How does an antibody hold a surface where greasy side chains sit right beside charged ones? Our site has a patch of leucine, isoleucine and tyrosine, along with arginines and a loop rich in aspartate. Covering nonpolar groups is usually favorable, but taking water away from a charge is costly unless the binder supplies a partner for it.

The target is the murein hydrolase activator NlpD from Betaproteobacteria, possibly just one domain of it. Every complex we discuss is a computed model, and every binding outcome is a prediction drawn from such models rather than a measurement.

Here is the target: MAWAWPTEGKMTKGYSDSNKGIEISGRMGQPVLAAGDGKVVYSGAGLRGYGKLIIIKHNKTFLSAYAHNSQLLVKEGQTVKKGQKIAEMGNTDADQVKLHFEIRRYGKPVDPMQYLEHKS

And here is our starting antibody Fv: VH: QVQLVQSGAEVKKPGASVKVSCKASGYTFTNYNVHWVRQAPGQGLEWMGETNPYDGSTTYNEKFKGKATMTRDTSTSTAYMELSSLRSEDTAVYYCTISRRSSPALHYWGQGTLVTVSS VL: DIVMTQTPLSLSVTPGQPASISCRSSQSLVDPLGDNVLEWYLQKPGQSPKLLIYKASNRASGVPDRFSGSGSGTDFTLKISRVEAEDVGVYYCFQPLDKIDTFGQGTKLEIK

Here is the predicted structure of the unmutated complex.
Amino acid sequence: MAWAWPTEGKMTKGYSDSNKGIEISGRMGQPVLAAGDGKVVYSGAGLRGYGKLIIIKHNKTFLSAYAHNSQLLVKEGQTVKKGQKIAEMGNTDADQVKLHFEIRRYGKPVDPMQYLEHKS
Amino acid sequence: QVQLVQSGAEVKKPGASVKVSCKASGYTFTNYNVHWVRQAPGQGLEWMGETNPYDGSTTYNEKFKGKATMTRDTSTSTAYMELSSLRSEDTAVYYCTISRRSSPALHYWGQGTLVTVSS
Amino acid sequence: DIVMTQTPLSLSVTPGQPASISCRSSQSLVDPLGDNVLEWYLQKPGQSPKLLIYKASNRASGVPDRFSGSGSGTDFTLKISRVEAEDVGVYYCFQPLDKIDTFGQGTKLEIK
């Protein structure tokens, strides 16, 4: 599948042993977009440390996660398309306004920079 | 470097109250949740609750509701835990410990505060 | 509340031999991302607890590689491949999955 960037902004933290995704700075309320087609398998605030969180199952291999949102615009069970607005950026369970974005391959975190479309 | 320095040992009589302090340094105080953990003599660890110092919201273990009150002062980077209506069963070491808001692991611990309740 | 049950509650180990501690939870500790939200702590005599393992199998910074965590769902294990004298103390499993966090009862490790 082809992965789109989930939001605009400056990447302030990359994938590492201590950070299981990437972090992108932006403004409160800024659109957060589905990085690919899939089904929402989680939409809520029940995972400590993620704030208001969406998880999308894209296929048998891949999930994506969209953390720290101020507003969730999709519900568990909903089908979404790549580029669809699914949330608004926030700072829930975070020290600043940002998106924390993860890609999981067979349940394991992977570096999203190896999957996201090159934009330069 | 991250440090959590707790107030000194206390000896109290039954019925009194005690307020334990936990002074934080070496990090942005409002970015980490503060947890309180009890250890009675010869016993295991018990999680009492946690405070988000950004807004002061607190989650209590049900066992300690009405017994413990957890607060913070962001201007001094200090968390507090107050025990009311002390009984001999409240004799324990009380720890403060912190987690990053983005991760629940308790990486840094205070030295503990012994509270002794005796008649 | 999620109940955490450790076995054994006490063990005595010859230096250089392996040790294994079990922790069982009353509910699955798997979160919607698929992570096992289970931690291990060591409290050495006279000291504050220290984090050893987080998310079931990841060693905290500075923890020797003779410590390893494994397991998933409701059953978890801490292993020490070669016990050393400085490993004495009480080991706790801990679950911070939901709003109310809980420790296991503790396992006291002694050198014989």

Residues are numbered sequentially along each chain, without an antibody numbering scheme. At the start, light-chain CDR-L1 lies against the target's Tyr42, Leu47, Tyr50 and Ile55. Heavy-chain Glu50 and light-chain Asp101 form salt bridges with target Arg48, and light-chain Asp35 pairs with target Arg104. The heavy chain also meets the target's acidic loop at Asp93 and Asp95.

## Mutant 1: light-chain 31 and 97

We begin with light-chain Asp31Asn in CDR-L1 and Leu97Tyr in CDR-L3, and predicted affinity rises over the starting design. Asn31 rests against target Leu47, as the aspartate did, and Tyr97 only grazes target Gly46, as the leucine did.

The contacts, then, don't explain the gain. A neutral amide may be easier to hold beside a leucine than a carboxylate is, but we cannot separate the two mutations. Both are carried forward.

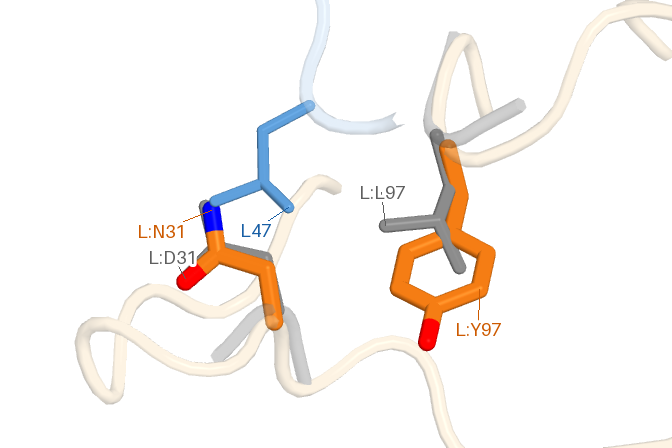
Light-chain Asp31Asn and Leu97Tyr, with old side chains in gray, new ones in orange and target Leu47 in blue. Throughout, dashed lines are the polar contacts of just the one model drawn; the text goes by what most predictions agree on, which may be fewer bonds.

## Mutant 2: light-chain 32 and 96

Next come light-chain Pro32Leu in CDR-L1 and Pro96Tyr in CDR-L3. Predicted affinity falls sharply. In the best design so far, Pro32 lies against target Tyr42 and Leu47, while Pro96 brushes target Arg48.

The mutant cannot be placed reliably on the target, so we have no new contacts to read. Proline restricts the backbone, and replacing both may unsettle the loops, or the tyrosine may simply not fit. We keep neither mutation.

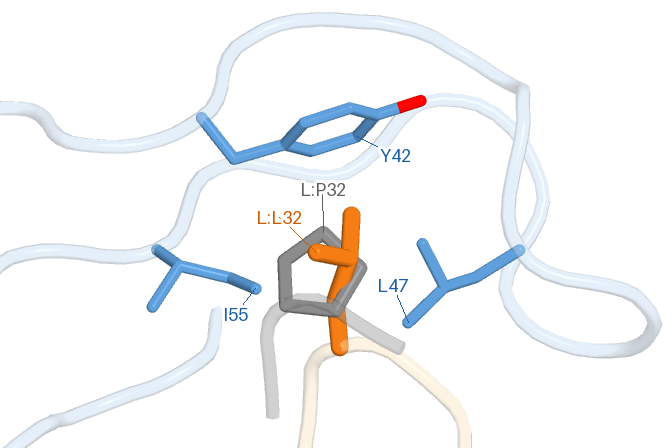
Light-chain Pro32Leu with target Tyr42, Leu47 and Ile55.

## Mutant 3: light-chain 32 and 98

With light-chain Pro32Lys in CDR-L1 and Asp98Thr in CDR-L3, predicted affinity rises. Lys32 keeps the proline's contact with target Tyr42 and Leu47, a reminder that lysine has a long hydrocarbon stem beneath its charge. Thr98 makes a backbone hydrogen bond with target Arg48, which Asp98 only skims in mutant 1.

Elsewhere, heavy-chain Ser102 gains a backbone-to-backbone hydrogen bond with target Asp93, and light-chain Leu33 gains a backbone hydrogen bond with target Arg104. Perhaps the whole Fv seats better, though neither mutation can take the credit alone. This becomes the best design so far.

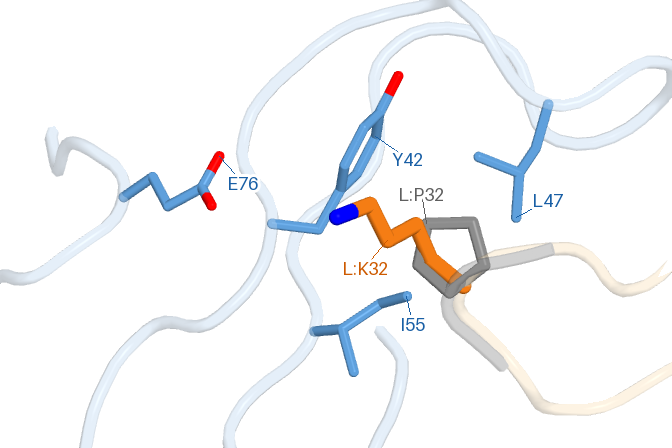
Light-chain Pro32Lys with target Tyr42, Leu47, Ile55 and Glu76.

## Mutant 4: heavy-chain 55, light-chain 32

Now we combine heavy-chain Asp55Ser in CDR-H2 with light-chain Lys32Leu, and predicted affinity falls. Heavy-chain position 55 has no lasting contact with the target in either form. Leu32 touches target Tyr42 and Leu47 just as the lysine does, and light-chain Tyr54 even gains a hydrogen bond to the backbone of target Asp17.

Nothing in those contacts accounts for the loss. Lysine's charge may be useful with target Glu76 in the neighborhood, but that is inference, and no salt bridge appears. We stay with mutant 3.

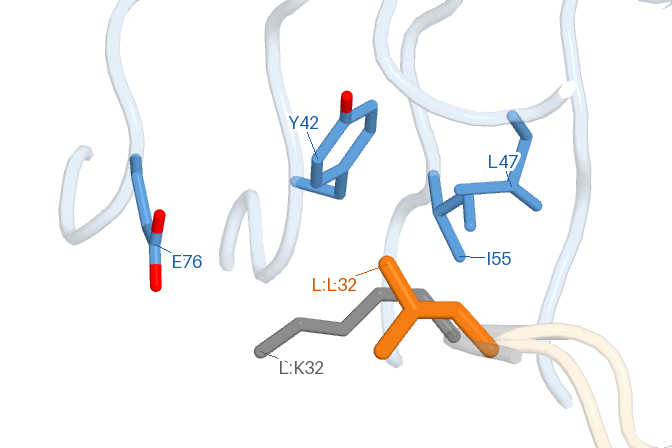
Light-chain Lys32Leu with target Tyr42, Leu47, Ile55 and Glu76.

## Mutant 5: heavy-chain 104

Here is a single mutation, heavy-chain Pro104Thr in CDR-H3. Predicted affinity rises. Where the proline hardly reaches target Arg48, the threonine settles against it, and light-chain Tyr54, a framework residue, picks up a hydrogen bond to the backbone of target Asp17.

This time we can assign the credit. A plausible reason is that removing the proline ring lets the loop fit more closely around the arginine. Thr104 joins the best design so far.

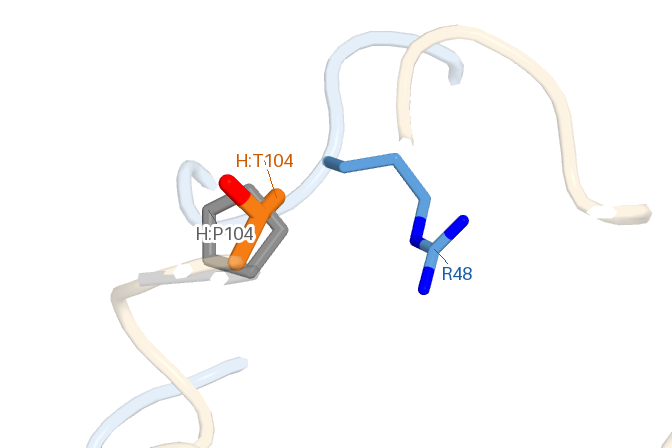
Heavy-chain Pro104Thr with target Arg48.

## Mutant 6: light-chain 33

When we make light-chain Leu33Ala in CDR-L1, predicted affinity falls steeply. Leu33 nestles among target Leu47, Tyr50 and Ile55, and its backbone hydrogen-bonds to target Arg104. With alanine, the model finds no trustworthy arrangement of the complex.

A methyl group cannot fill the space a leucine occupies, so the likely explanation is the loss of a hydrophobic anchor. The leucine stays.

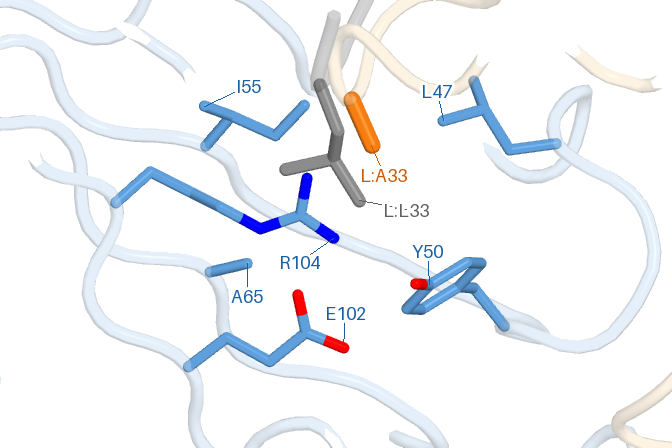
Light-chain Leu33Ala, laid onto the earlier design's pose, with target Leu47, Tyr50, Ile55, Ala65, Glu102 and Arg104.

## Mutant 7: heavy-chain 53, light-chain 98

Heavy-chain Pro53Asn in CDR-H2, together with light-chain Thr98Asp, leaves predicted affinity about where it was. Neither residue at heavy-chain 53 engages the target consistently. Asp98 keeps the threonine's backbone hydrogen bond with target Arg48, and a bond made through the backbone may well tolerate either side chain.

Heavy-chain Arg101 adds a hydrogen bond to the backbone of target Ala94, with no evident net benefit. Mutant 5 remains the best design so far.

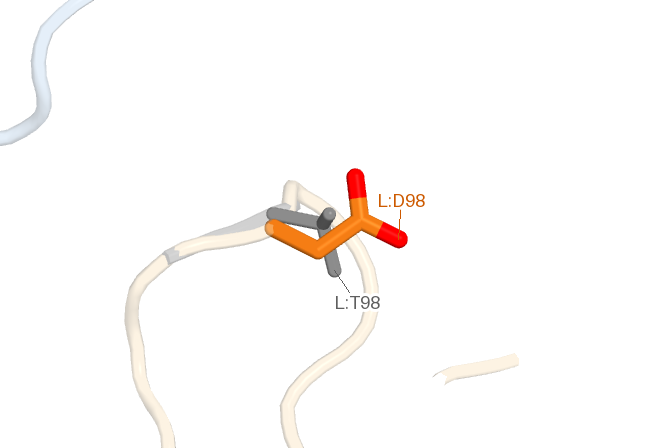
Light-chain Thr98Asp, with no target residue near enough to draw.

## Mutant 8: position 101 in each chain

Consider heavy-chain Arg101Tyr in CDR-H3 with light-chain Asp101Glu in CDR-L3. Predicted affinity falls a long way. The arginine lies against target Asp93, whereas the tyrosine only grazes target Gly49. The glutamate preserves the salt bridge with target Arg48.

Other contacts shift too. Heavy-chain Asn31 and Tyr32 now meet target Ala94, but light-chain Lys32 leaves target Leu47, and light-chain Tyr54 and Pro96 lose their hydrogen bonds with target Asp17 and Arg48, respectively. Removing a positive charge beside the acidic loop could be responsible, as could lengthening the acid. Both mutations are dropped.

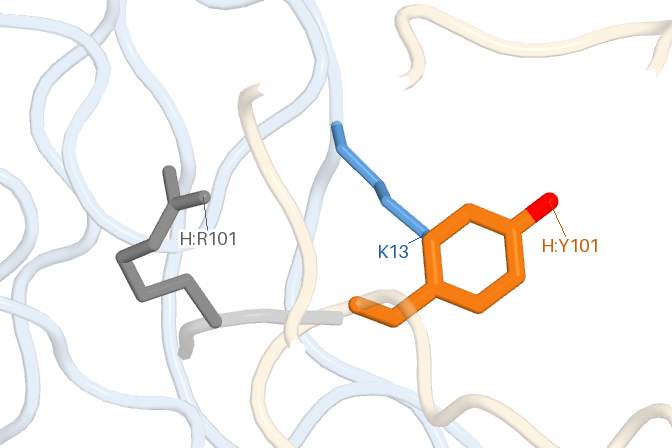
Heavy-chain Arg101Tyr, with the old binder laid onto the new pose and target Lys13 drawn.

## Mutant 9: heavy-chain 31 and 102

Heavy-chain Asn31Lys in CDR-H1 and Ser102Gln in CDR-H3 bring a large fall in predicted affinity. Lys31 sits against target Asp95, as the asparagine does, without forming a salt bridge. Gln102 loses the serine's backbone-to-backbone hydrogen bond with target Asp93 and makes only glancing contact with target Gly49, His68, Asp93, Ala94, Asp95 and Lys98.

The longer side chain may keep the backbones apart, although the lysine could share the blame. We keep neither.

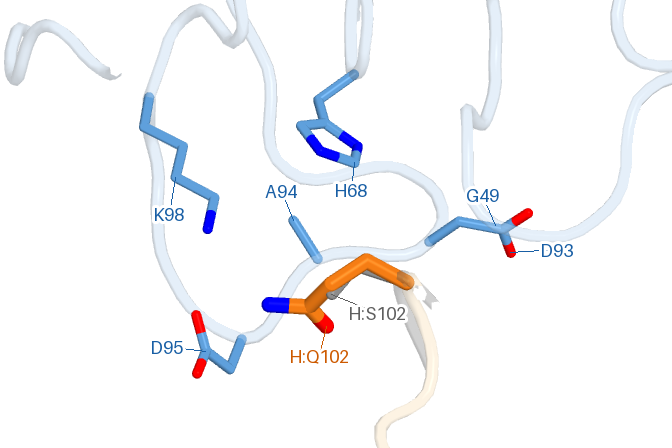
Heavy-chain Ser102Gln with target Gly49, His68, Asp93, Ala94, Asp95 and Lys98.

## Mutant 10: heavy-chain 31, light-chain 32

What about heavy-chain Asn31Arg with light-chain Lys32Met? Predicted affinity falls. Arg31 keeps the contact with target Asp95 and adds a salt bridge to it. Met32 still lies against target Tyr42 and Leu47, and light-chain Leu33 gains close contact with target Arg104.

These contacts look like an improvement, so they don't explain the result. An exposed salt bridge may scarcely repay the cost of shedding water, and, as in mutant 4, the light-chain lysine may be missed. The pair is set aside.

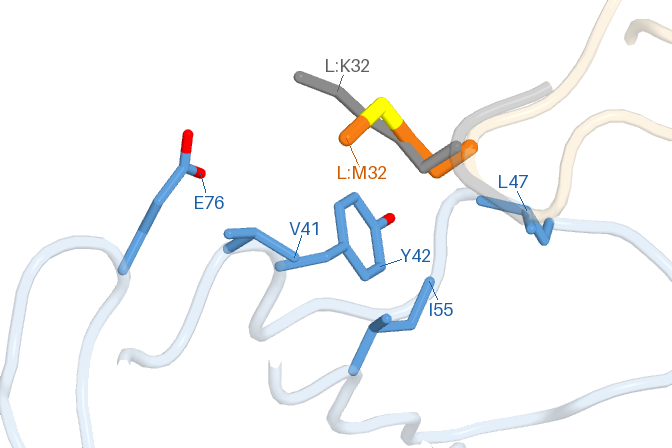
Light-chain Lys32Met with target Val41, Tyr42, Leu47, Ile55 and Glu76.

## Mutant 11: heavy-chain 53

With heavy-chain Pro53Asn on its own, predicted affinity holds about level. Neither proline nor asparagine keeps in touch with the target. Heavy-chain Arg101 gains a hydrogen bond to the backbone of target Ala94 and light-chain Leu33 closes against target Arg104, while light-chain Tyr54 loses its bond to target Asp17.

Read alongside mutant 7, this suggests that light-chain Thr98Asp is also roughly neutral. We retain the proline.

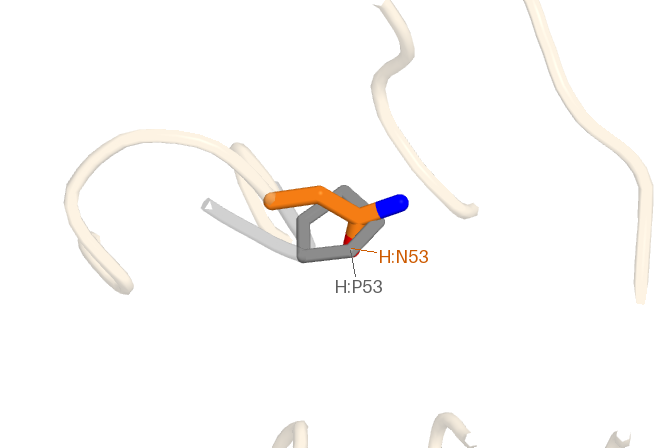
Heavy-chain Pro53Asn, with no target residue close enough to show.

## Mutant 12: light-chain 98 and 101

We now make light-chain Thr98Asp and Asp101Ser, both in CDR-L3, and predicted affinity is essentially unchanged. Position 98 keeps its backbone hydrogen bond with target Arg48, while position 101 trades its salt bridge with that arginine for a hydrogen bond. Again heavy-chain Arg101 gains the bond to target Ala94, and light-chain Tyr54 loses the one to target Asp17.

The salt bridge seems replaceable here, perhaps because serine still offers a polar partner and Asp98 preserves the loop's net charge. We continue from mutant 5.

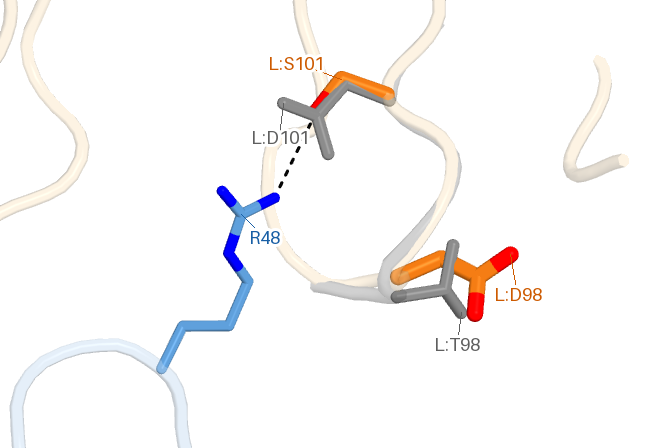
Light-chain Thr98Asp and Asp101Ser with target Arg48.

## Mutant 13: heavy-chain 100 and 102

In CDR-H3, heavy-chain Arg100Lys comes with Ser102Asn, and predicted affinity falls. The arginine's faint contact with target Asp95 disappears with lysine. Asn102 retains the backbone-to-backbone hydrogen bond with target Asp93. Light-chain Leu33 moves against target Arg104, and light-chain Tyr54 lets go of target Asp17.

Those last shifts also occur in mutant 11 without penalty, so the cause is unclear. The acidic loop may prefer arginine's reach, serine's small size, or both. Neither mutation is kept.

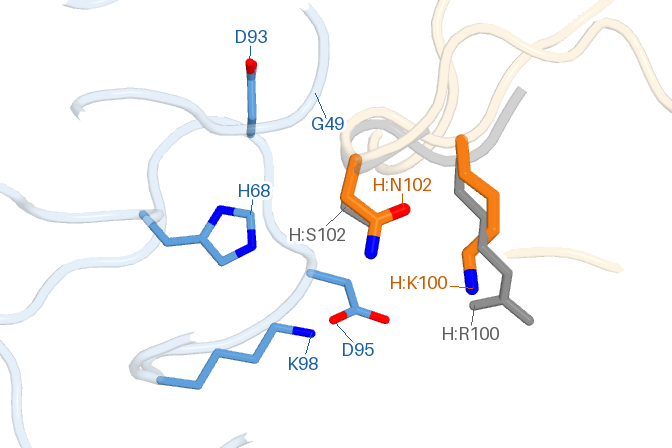
Heavy-chain Ser102Asn and Arg100Lys with target Gly49, His68, Asp93, Asp95 and Lys98.

## Mutant 14: light-chain 35 and 58

For light-chain Asp35Glu in CDR-L1 plus Asn58Val in CDR-L2, predicted affinity falls. Glu35 keeps the salt bridge with target Arg104, presses against that residue and target Tyr50, and hydrogen-bonds to the tyrosine. But it also brings its negative charge near target Glu102. Val58 loses the asparagine's slight contact with target Lys20.

Light-chain Lys55 no longer sits close to the like-charged target Arg104, and light-chain Leu33 and Tyr54 shift as in mutant 13. Repulsion between the glutamates may outweigh the gains, though the valine could also contribute. We discard both.

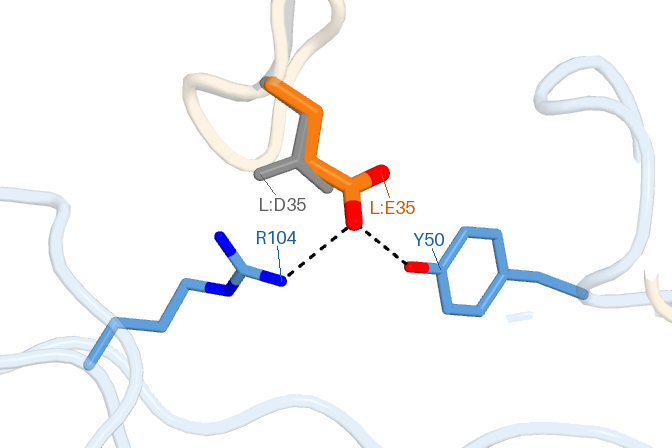
Light-chain Asp35Glu with target Tyr50 and Arg104.

## What this target wants

The best design overall is mutant 5, with predicted affinity far above the start and a confidently modeled interface. It carries heavy-chain Pro104Thr and light-chain Asp31Asn, Pro32Lys, Leu97Tyr and Asp98Thr.

Here is its sequence: VH: QVQLVQSGAEVKKPGASVKVSCKASGYTFTNYNVHWVRQAPGQGLEWMGETNPYDGSTTYNEKFKGKATMTRDTSTSTAYMELSSLRSEDTAVYYCTISRRSSTALHYWGQGTLVTVSS VL: DIVMTQTPLSLSVTPGQPASISCRSSQSLVNKLGDNVLEWYLQKPGQSPKLLIYKASNRASGVPDRFSGSGSGTDFTLKISRVEAEDVGVYYCFQPYTKIDTFGQGTKLEIK

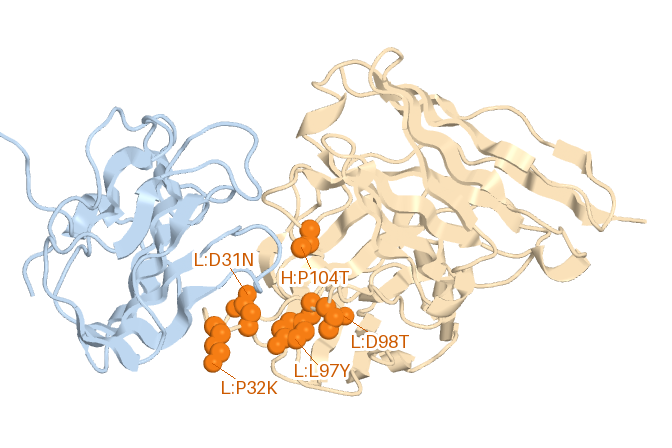
The whole final complex, with the target in pale blue, the binder in pale orange and side chains that differ from the start as orange spheres.

At the nonpolar patch, the predictions favor a substantial hydrophobic side chain at light-chain 33, where leucine meets target Leu47, Tyr50 and Ile55. Beside it they favor light-chain Asn31 and Lys32, with lysine ahead of leucine or methionine, though that evidence comes from paired mutations.

Around target Arg48, the favored arrangement combines close contact from heavy-chain Thr104, salt bridges from heavy-chain Glu50 and light-chain Asp101, and backbone hydrogen bonds from light-chain Pro96 and Thr98. Aspartate is tolerated at light-chain 98, as is serine at light-chain 101 alongside it. For target Arg104, the short acid of light-chain Asp35 appears sufficient. At the acidic loop, the predictions lean toward heavy-chain Asn31, positive Arg100 and Arg101, and a small Ser102 whose backbone pairs with that of target Asp93.

Most clearly, they argue against shrinking light-chain Leu33 to alanine. More tentatively, they warn against enlarging heavy-chain Ser102, replacing light-chain Pro96 with a bulky ring, or extending an acid toward target Glu102. And an added salt bridge or hydrogen bond is no guarantee that predicted affinity will rise.